# Substitutions in a minibinder against a Bacteroidota nucleotidyltransferase

The target is a nucleotidyltransferase from Bacteroidota, or possibly one domain of it. Its site joins a helical face rich in aromatic side chains to a short strand and a neighbouring hydrophobic patch, with charged residues along the edges.

Target sequence: MELVERNRDQLIELCVNHKVGQLYIFGSALTNQFNESSDMDFLVQFGRIDLLEYFDNYMDFKEQLETLFGRSVDLIENQAIKNPIFRRVIDREKQLIYERKSA

Starting binder, 78 residues: QNSFERIKEFIRTAKKYGSPEQLEVYDRIERKVEKEEKKFEEEDDERELKIVKILLLAALLAAFDGDVDKALEILEGI

Predicted structure:
């Protein structure tokens, strides 16, 4: 969470520029085992994005998160988690770090 | 680093959290991506590449929604 707070302004800019509706963090970044070599795990819900732009938007967002935090990032779209065990675990442990405000 | 490599990385990440049915579709999509990547290296036809990429992305999005039959139908059309 300190890593997120230190980069809060840039994170918000990335989320706005990539049409993020909600962004959550989960996994080792929320534990005392997190260190300089740990990956970061994000769960994303995008807003409306054209199909032709979706993939590039997703991958660019992932790559810019990796640049921002200086480490490998797993970026998972919320709807892609269909394994019921992982769905339950991730929904329980995840923490919201960005939410788009309604206009 | 080309769009095929980005698609393969996306699939590898998605496979970590998918259901067994999604994993089967992801494996098929991944094999199709590798086949098309090899063809692209031989021909370098950018227009055909764009069409195949769009269809691969459509199949992936259907798989994300859990519509395995739709994903396979799209994939067979490639």
């Amino acid at each position: 969470m300190e890593l997120v707070e230190r980069n809060r302004d840039q994170l918000i800019e990335l989320c706005v520029n990539h049409k993020v509706g909600q962004l959550y963090i989960f996994g080792s970044a929320l534990t005392n085992q997190f260190n300089e070599s740990s990956d970061m795990d994000f769960l994303v819900q995008f807003g409306r994005i054209d199909l032709l732009e979706y993939f590039d938007n997703y991958m660019d967002f992932k790559e810019q998160l990796e640049t921002l935090f200086g480490r490998s990032v797993d970026l998972i779209e919320n709807q892609a988690i269909k394994n019921p065990i992982f769905r339950r675990v991730i929904d329980r442990e995840k923490q919201l770090i960005y939410e788009r405000k309604s206009a | 680093q080309n769009s095929f490599e980005r698609i393969k990385e996306f699939i590898r990440t998605a496979k970590k959290y998918g259901s067994p049915e999604q994993l089967e579709v992801y494996d098929r999509i991944e094999r199709k991506v590798e086949k098309e990547e090899k063809k692209f290296e031989e021909e370098d036809d950018e227009r055909e590449l764009k069409i195949v990429k769009i269809l691969l992305l459509a199949a992936l999005l259907a798989a994300f929604d859990g519509d395995v039959d739709k994903a396979l139908e799209i994939l067979e059309g490639i």

Nothing here has been measured: all structures and effects on binding are a model's predictions.

On binder helix 1, Arg6, Ile7 and Phe10 gather around target Phe55, while Thr13, Lys16 and Tyr17 lie along the strand. Helix 3 adds contacts through Ile54, Leu57, Leu61 and Phe64. Each mutant is made from the incumbent, the best design so far, and compared with it.

## D65S and G66E

Binder Asp65, at the end of helix 3, grazes target Gln79 and Lys82, and Gly66 in the next loop brushes the same lysine. With serine and glutamate in their places, predicted binding is about the same, so the incumbent stays. Ser65 still skims the lysine and Glu66 finds no lasting partner, suggesting that this edge contributes little.

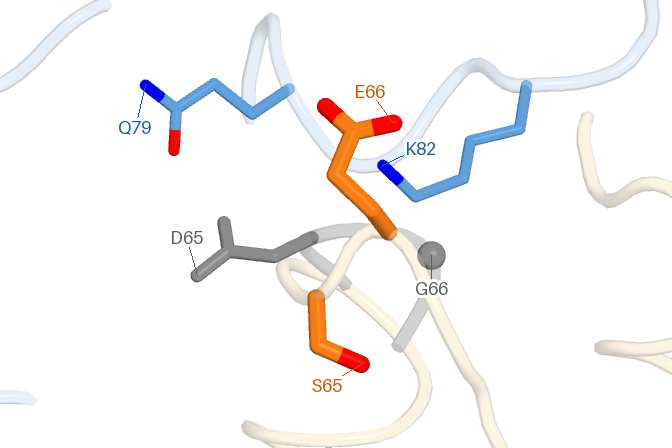
D65S and G66E beside target Gln79 and Lys82, with old side chains in gray, new ones in orange and target residues in blue. Only one of the repeated predictions is pictured each time, with dashes for its possible hydrogen bonds; the text follows the consensus of the predictions, so the two can differ.

## T13K and F64W

Binder Thr13 rests on target Asp74 and Ile76, and binder Phe64 on target Ala80. Enlarging them to lysine and tryptophan is expected to reduce affinity. The mutant cannot be placed reliably on the target; crowding is plausible, but either substitution could be responsible.

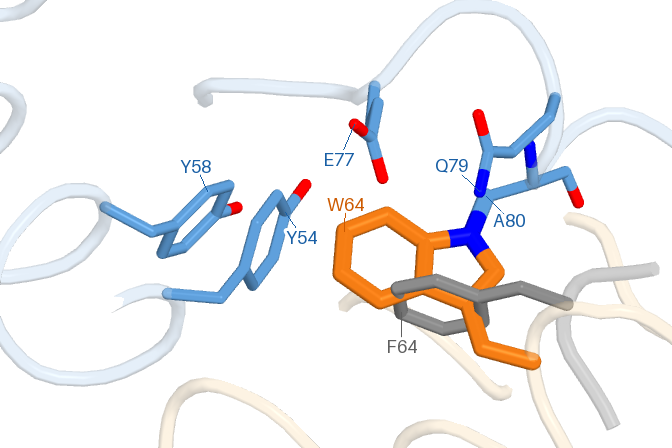
F64W with target Tyr54, Tyr58, Glu77, Gln79 and Ala80.

## G18L and L61R

Leucine replaces the binder's loop residue Gly18, which lightly touches target Ala80 and Asn83, and arginine replaces Leu61, which sits against target Leu51 and Tyr54. The predicted effect is negative, and the geometry of the complex is uncertain. The turn may need glycine's flexibility, or a charge may be unwelcome on this nonpolar surface.

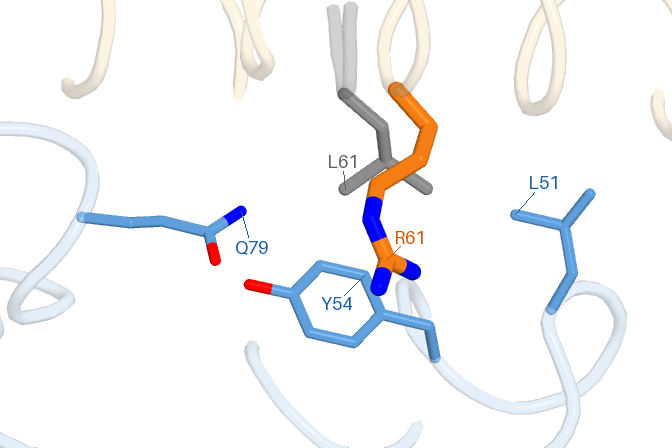
L61R with target Leu51, Tyr54 and Gln79.

## Q22E

Gln22, on binder helix 2, lies against target Lys82. Changing it to glutamate is expected to hurt. An acid beside a lysine might seem attractive, but exposed ion pairs often barely repay the cost of shedding water. With no dependable structure, the cause here remains open.

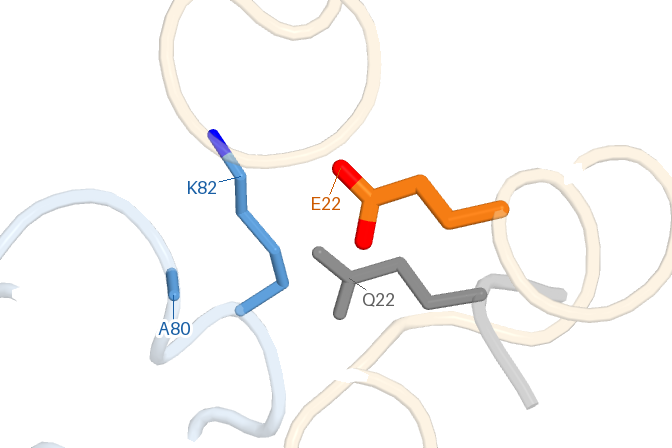
Q22E beside target Ala80 and Lys82.

## L57V

Binder Leu57, on helix 3, contacts target Phe55 and here shortens to valine. This mutant is predicted to bind more tightly and becomes the incumbent. Val57 keeps the contact. Elsewhere, binder Arg6 gains a salt bridge to target Asp56 and binder Glu9 reaches target Met59, while binder Tyr17 loses a backbone hydrogen bond to target Asn83. The smaller side chain may let helix 1 settle better against the target's helical face.

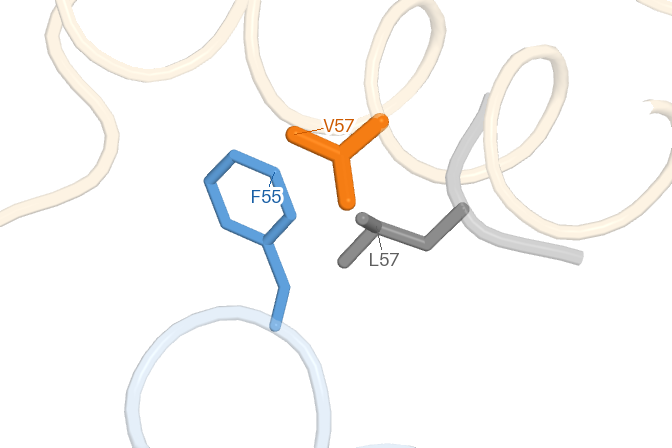
L57V beside target Phe55.

## R6P and Y17W

Binder Arg6 lies across target Phe55 and Met59 and pairs with Asp56 and Glu63. Binder Tyr17 nestles among target Ile76, Ile81 and Phe86, with a backbone hydrogen bond to Lys82. With proline and tryptophan, predicted binding is far weaker, and no trustworthy complex emerges. Proline removes the charge and can disturb a helix, while tryptophan may be too bulky; their effects cannot be separated.

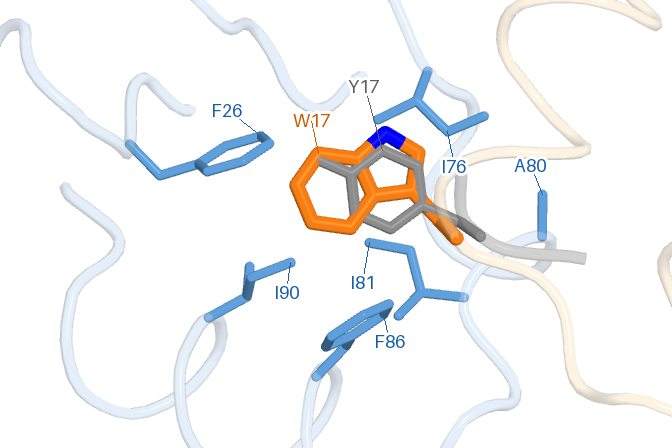
Y17W among target Phe26, Ile76, Ile81, Phe86 and Ile90.

## Q1F and E9H

Phenylalanine replaces binder Gln1, which has no regular partner, and histidine replaces Glu9, which touches target Met59 and forms a salt bridge with Lys62. Together they are expected to reduce affinity. The new contacts are uncertain, and losing the acid is only one possible explanation.

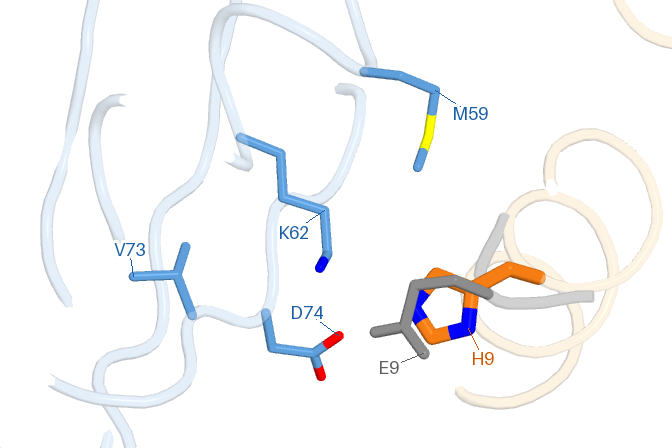
E9H with target Met59, Lys62, Val73 and Asp74.

## N2T

Asn2, near the binder's amino terminus, makes no sustained contact with the target. Threonine there leaves predicted binding essentially unchanged, and the incumbent stands. Thr2 is just as detached, which probably explains the indifference.

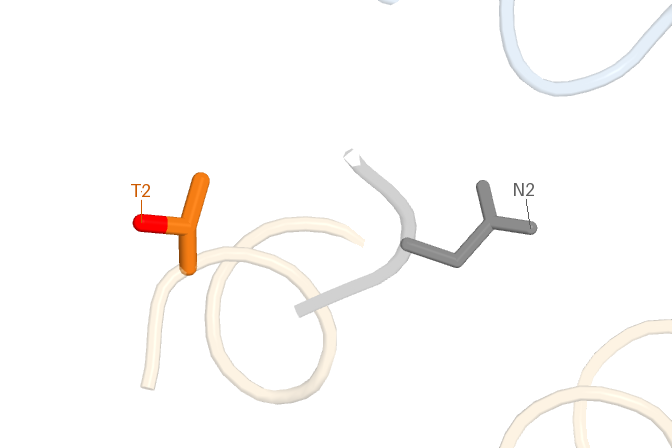
N2T, with the old binder laid onto the new pose and no target residue near enough to draw.

## E9L and F64M

Binder Glu9, next to target Met59 and Lys62, becomes leucine, and binder Phe64, now against target Tyr54, Glu77 and Ala80, becomes methionine. The predicted effect is roughly neutral, and neither is kept. Leu9 loses the salt bridge and only grazes target Met59, while Met64 lies on target Glu77, Gln79 and Ala80. Neither the acid nor the ring appears essential, although opposing effects could be cancelling.

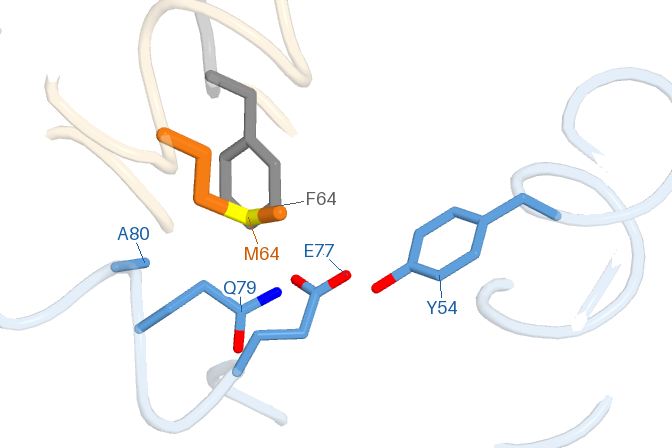
F64M with target Tyr54, Glu77, Gln79 and Ala80.

## L61Y

In the incumbent, binder Leu61 leans on target Tyr54. With tyrosine in its place, the mutant is predicted to bind far more weakly and has no well-defined position on the target. This substitution stands alone, so the loss belongs to position 61. A long, rigid ring probably does not fit where leucine does.

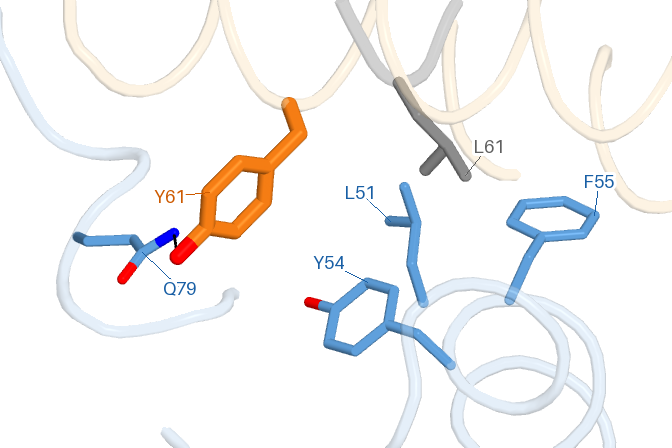
L61Y with target Leu51, Tyr54, Phe55 and Gln79.

## I7S and L61I

Binder Ile7, which touches target Phe55, becomes serine, and binder Leu61, on target Tyr54, becomes isoleucine. The predicted effect is strongly negative, with no reliable contacts to inspect. Serine gives up nonpolar surface, and isoleucine branches closer to the backbone than leucine, so either could spoil the fit against these adjacent rings.

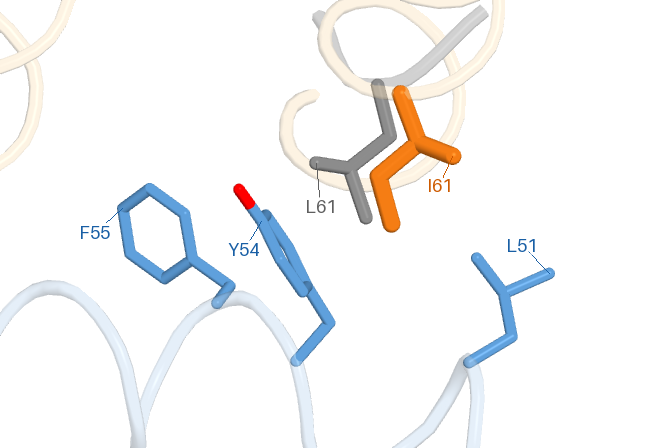
L61I, with the mutant laid onto the earlier design's pose beside target Leu51, Tyr54 and Phe55.

## Y17F and V57L

Binder Tyr17, amid target Ile76, Ile81 and Phe86, loses its hydroxyl, while binder Val57, on target Phe55, returns to leucine. The pair is expected to hurt greatly, and the binding geometry is unresolved. Undoing a favorable substitution likely costs something, and the missing hydroxyl may add to it.

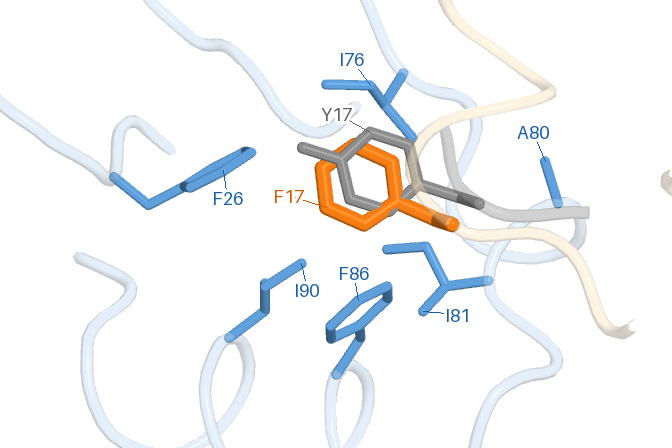
Y17F among target Phe26, Ile76, Ile81, Phe86 and Ile90.

## A14H and I54L

Histidine replaces Ala14 on binder helix 1, and leucine replaces Ile54 on helix 3. Neither old residue consistently touches the target in the incumbent. Predicted binding is far stronger, and both substitutions are carried forward.

His14 reaches target Tyr58, Ile76 and Glu77, and hydrogen-bonds to that glutamate, whereas binder Leu54 makes no persistent contact here. Histidine plausibly fills a space that alanine leaves empty, offering a flat ring to the nonpolar groups and a nitrogen to the polar one. That makes it the likelier contributor, though no mutant isolates it.

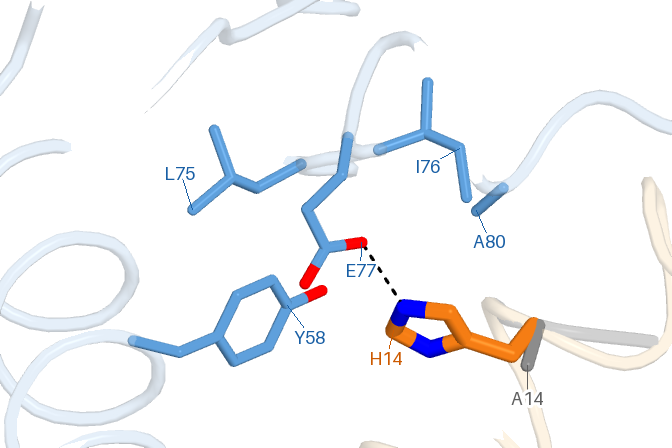
A14H with target Tyr58, Leu75, Ile76, Glu77 and Ala80.

## E9R and Y17R

Binder Glu9 touches target Met59, pairs with Lys62 and sits near the like-charged Asp74. Binder Tyr17 occupies the patch formed by target Ile76, Ile81 and Phe86. Arginine at both positions is expected to reduce affinity sharply.

Arg9 forms salt bridges with target Glu63 and Glu66 but approaches the positive Lys62. Arg17 lies on target Phe26, Ile76 and Phe86 and pairs with Asp41 and Asp74. Meanwhile binder Arg12 loses its bridge to target Asp74, and binder His14 parts from target Ile76. The new ion pairs may not compensate for repulsion and for putting a charge in a hydrophobic patch.

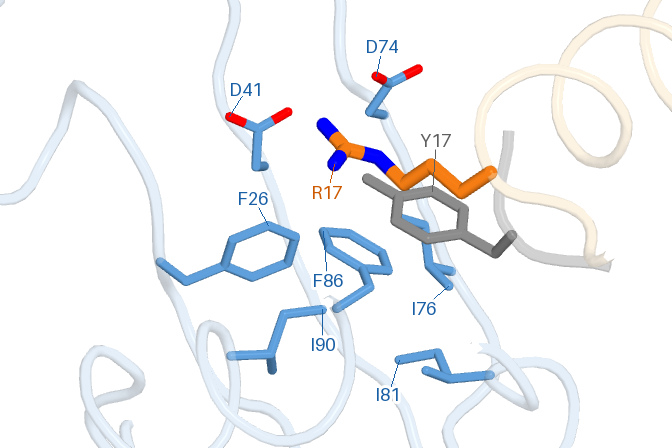
Y17R with target Phe26, Asp41, Asp74, Ile76, Ile81 and Phe86.

## I7V and Y17F

Valine trims binder Ile7, which rests on target Phe55, and phenylalanine replaces binder Tyr17 beside target Ile76, Ile81 and Phe86. This mutant is predicted to bind much more weakly.

Val7 scarcely reaches its partner, and binder His14 no longer lies against target Glu77. Phe17, however, keeps the tyrosine's contacts and adds target Phe26 and Ile90. Looser packing at position 7 is a reasonable explanation, but both mutants containing Y17F fare poorly, so the hydroxyl may matter in a way the contacts do not show.

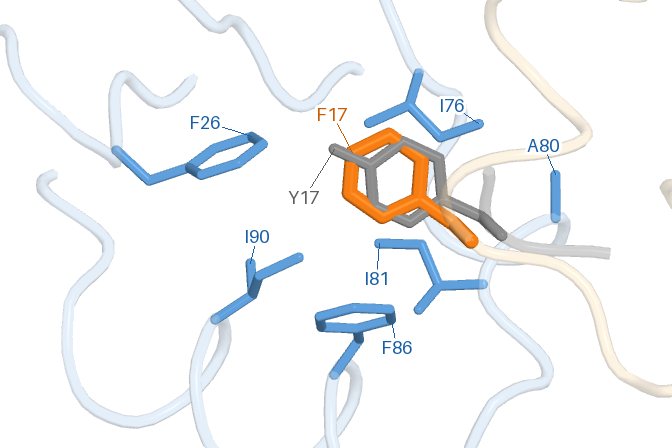
Y17F with target Phe26, Ile76, Ala80, Ile81, Phe86 and Ile90.

## R6L and I7T

Binder Arg6 covers target Phe55 and Met59 and now pairs with Asp56, Asp60 and Glu63; binder Ile7 shares the same phenylalanine. Substituting leucine and threonine has a large negative predicted effect. Leu6 retains only target Met59, and Thr7 has no stable contact. Uncovering target Phe55 and giving up the salt bridges could each contribute.

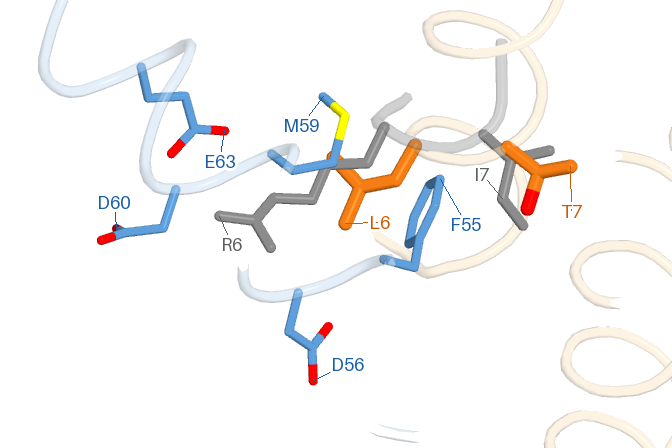
R6L and I7T with target Phe55, Asp56, Met59, Asp60 and Glu63.

## F10M and E43K

Binder Phe10, against target Phe55, Tyr58 and Met59, becomes methionine, and binder Glu43, in a loop off the interface, becomes lysine. The combination is expected to enhance affinity, and it becomes the incumbent.

Met10 keeps those partners and adds target Tyr54, while Lys43 stays clear of the target. Binder Thr13 regains target Asp74 and Ile76, and binder His14 hydrogen-bonds to the backbone of target Glu77, although binder Arg6 loses its bridges to target Asp56 and Asp60. Flexible methionine may conform better to the aromatic cluster, but a contribution from the charge reversal cannot be excluded.

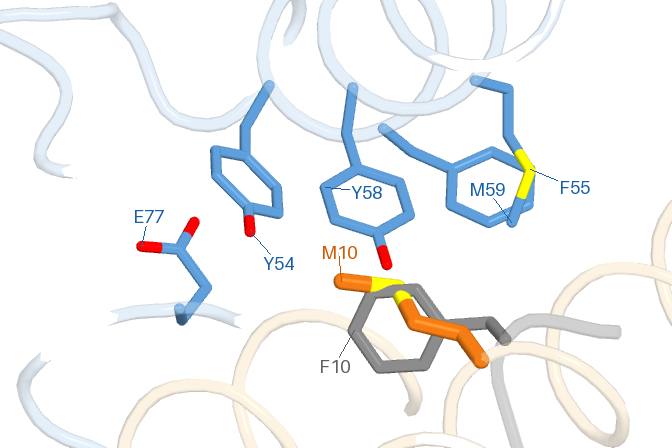
F10M with target Tyr54, Phe55, Tyr58, Met59 and Glu77.

## The design with F10M, A14H, E43K, I54L and L57V

This incumbent is the best design overall. Its interface is modelled with confidence, and its predicted binding is far stronger than that of the starting binder.

Final sequence: QNSFERIKEMIRTHKKYGSPEQLEVYDRIERKVEKEEKKFEEKDDERELKIVKLLLVAALLAAFDGDVDKALEILEGI

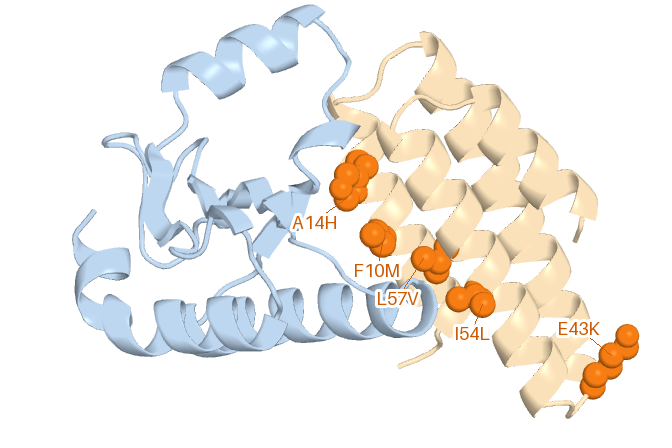
The whole final complex, with the target in pale blue, the binder in pale orange and side chains that differ from the start as orange spheres.

## What this target wants from a binder

The predictions favor an interface carried by binder helix 1. At one end, Arg6 combines packing with a salt bridge to target Glu63, while Ile7 and Met10 supply nonpolar surface around target Phe55. In the middle, His14 offers a ring that can hydrogen-bond to the target strand, and Thr13 and Lys16 engage target Asp74. At the other end, Tyr17 fills the hydrophobic patch around target Ile76 and Phe86 and bonds through its backbone to target Lys82 and Asn83.

On binder helix 3, the predictions favor modest aliphatic side chains: Val57 and Leu61 against target Tyr54, with Leu54 reaching target Leu51 and Leu52 in the final complex. Binder positions 2, 65 and 66 appear tolerant, and leucine at 9 with methionine at 64 is about neutral.

The clearest substitutions to avoid are L61Y and Q22E, each unfavorable alone. Every mutant that shrinks binder Ile7 or replaces Arg6 or Tyr17 is also predicted to bind far more weakly, although that evidence comes from paired substitutions. Overall, the predictions favor close fit to the target's nonpolar surfaces over additional salt bridges.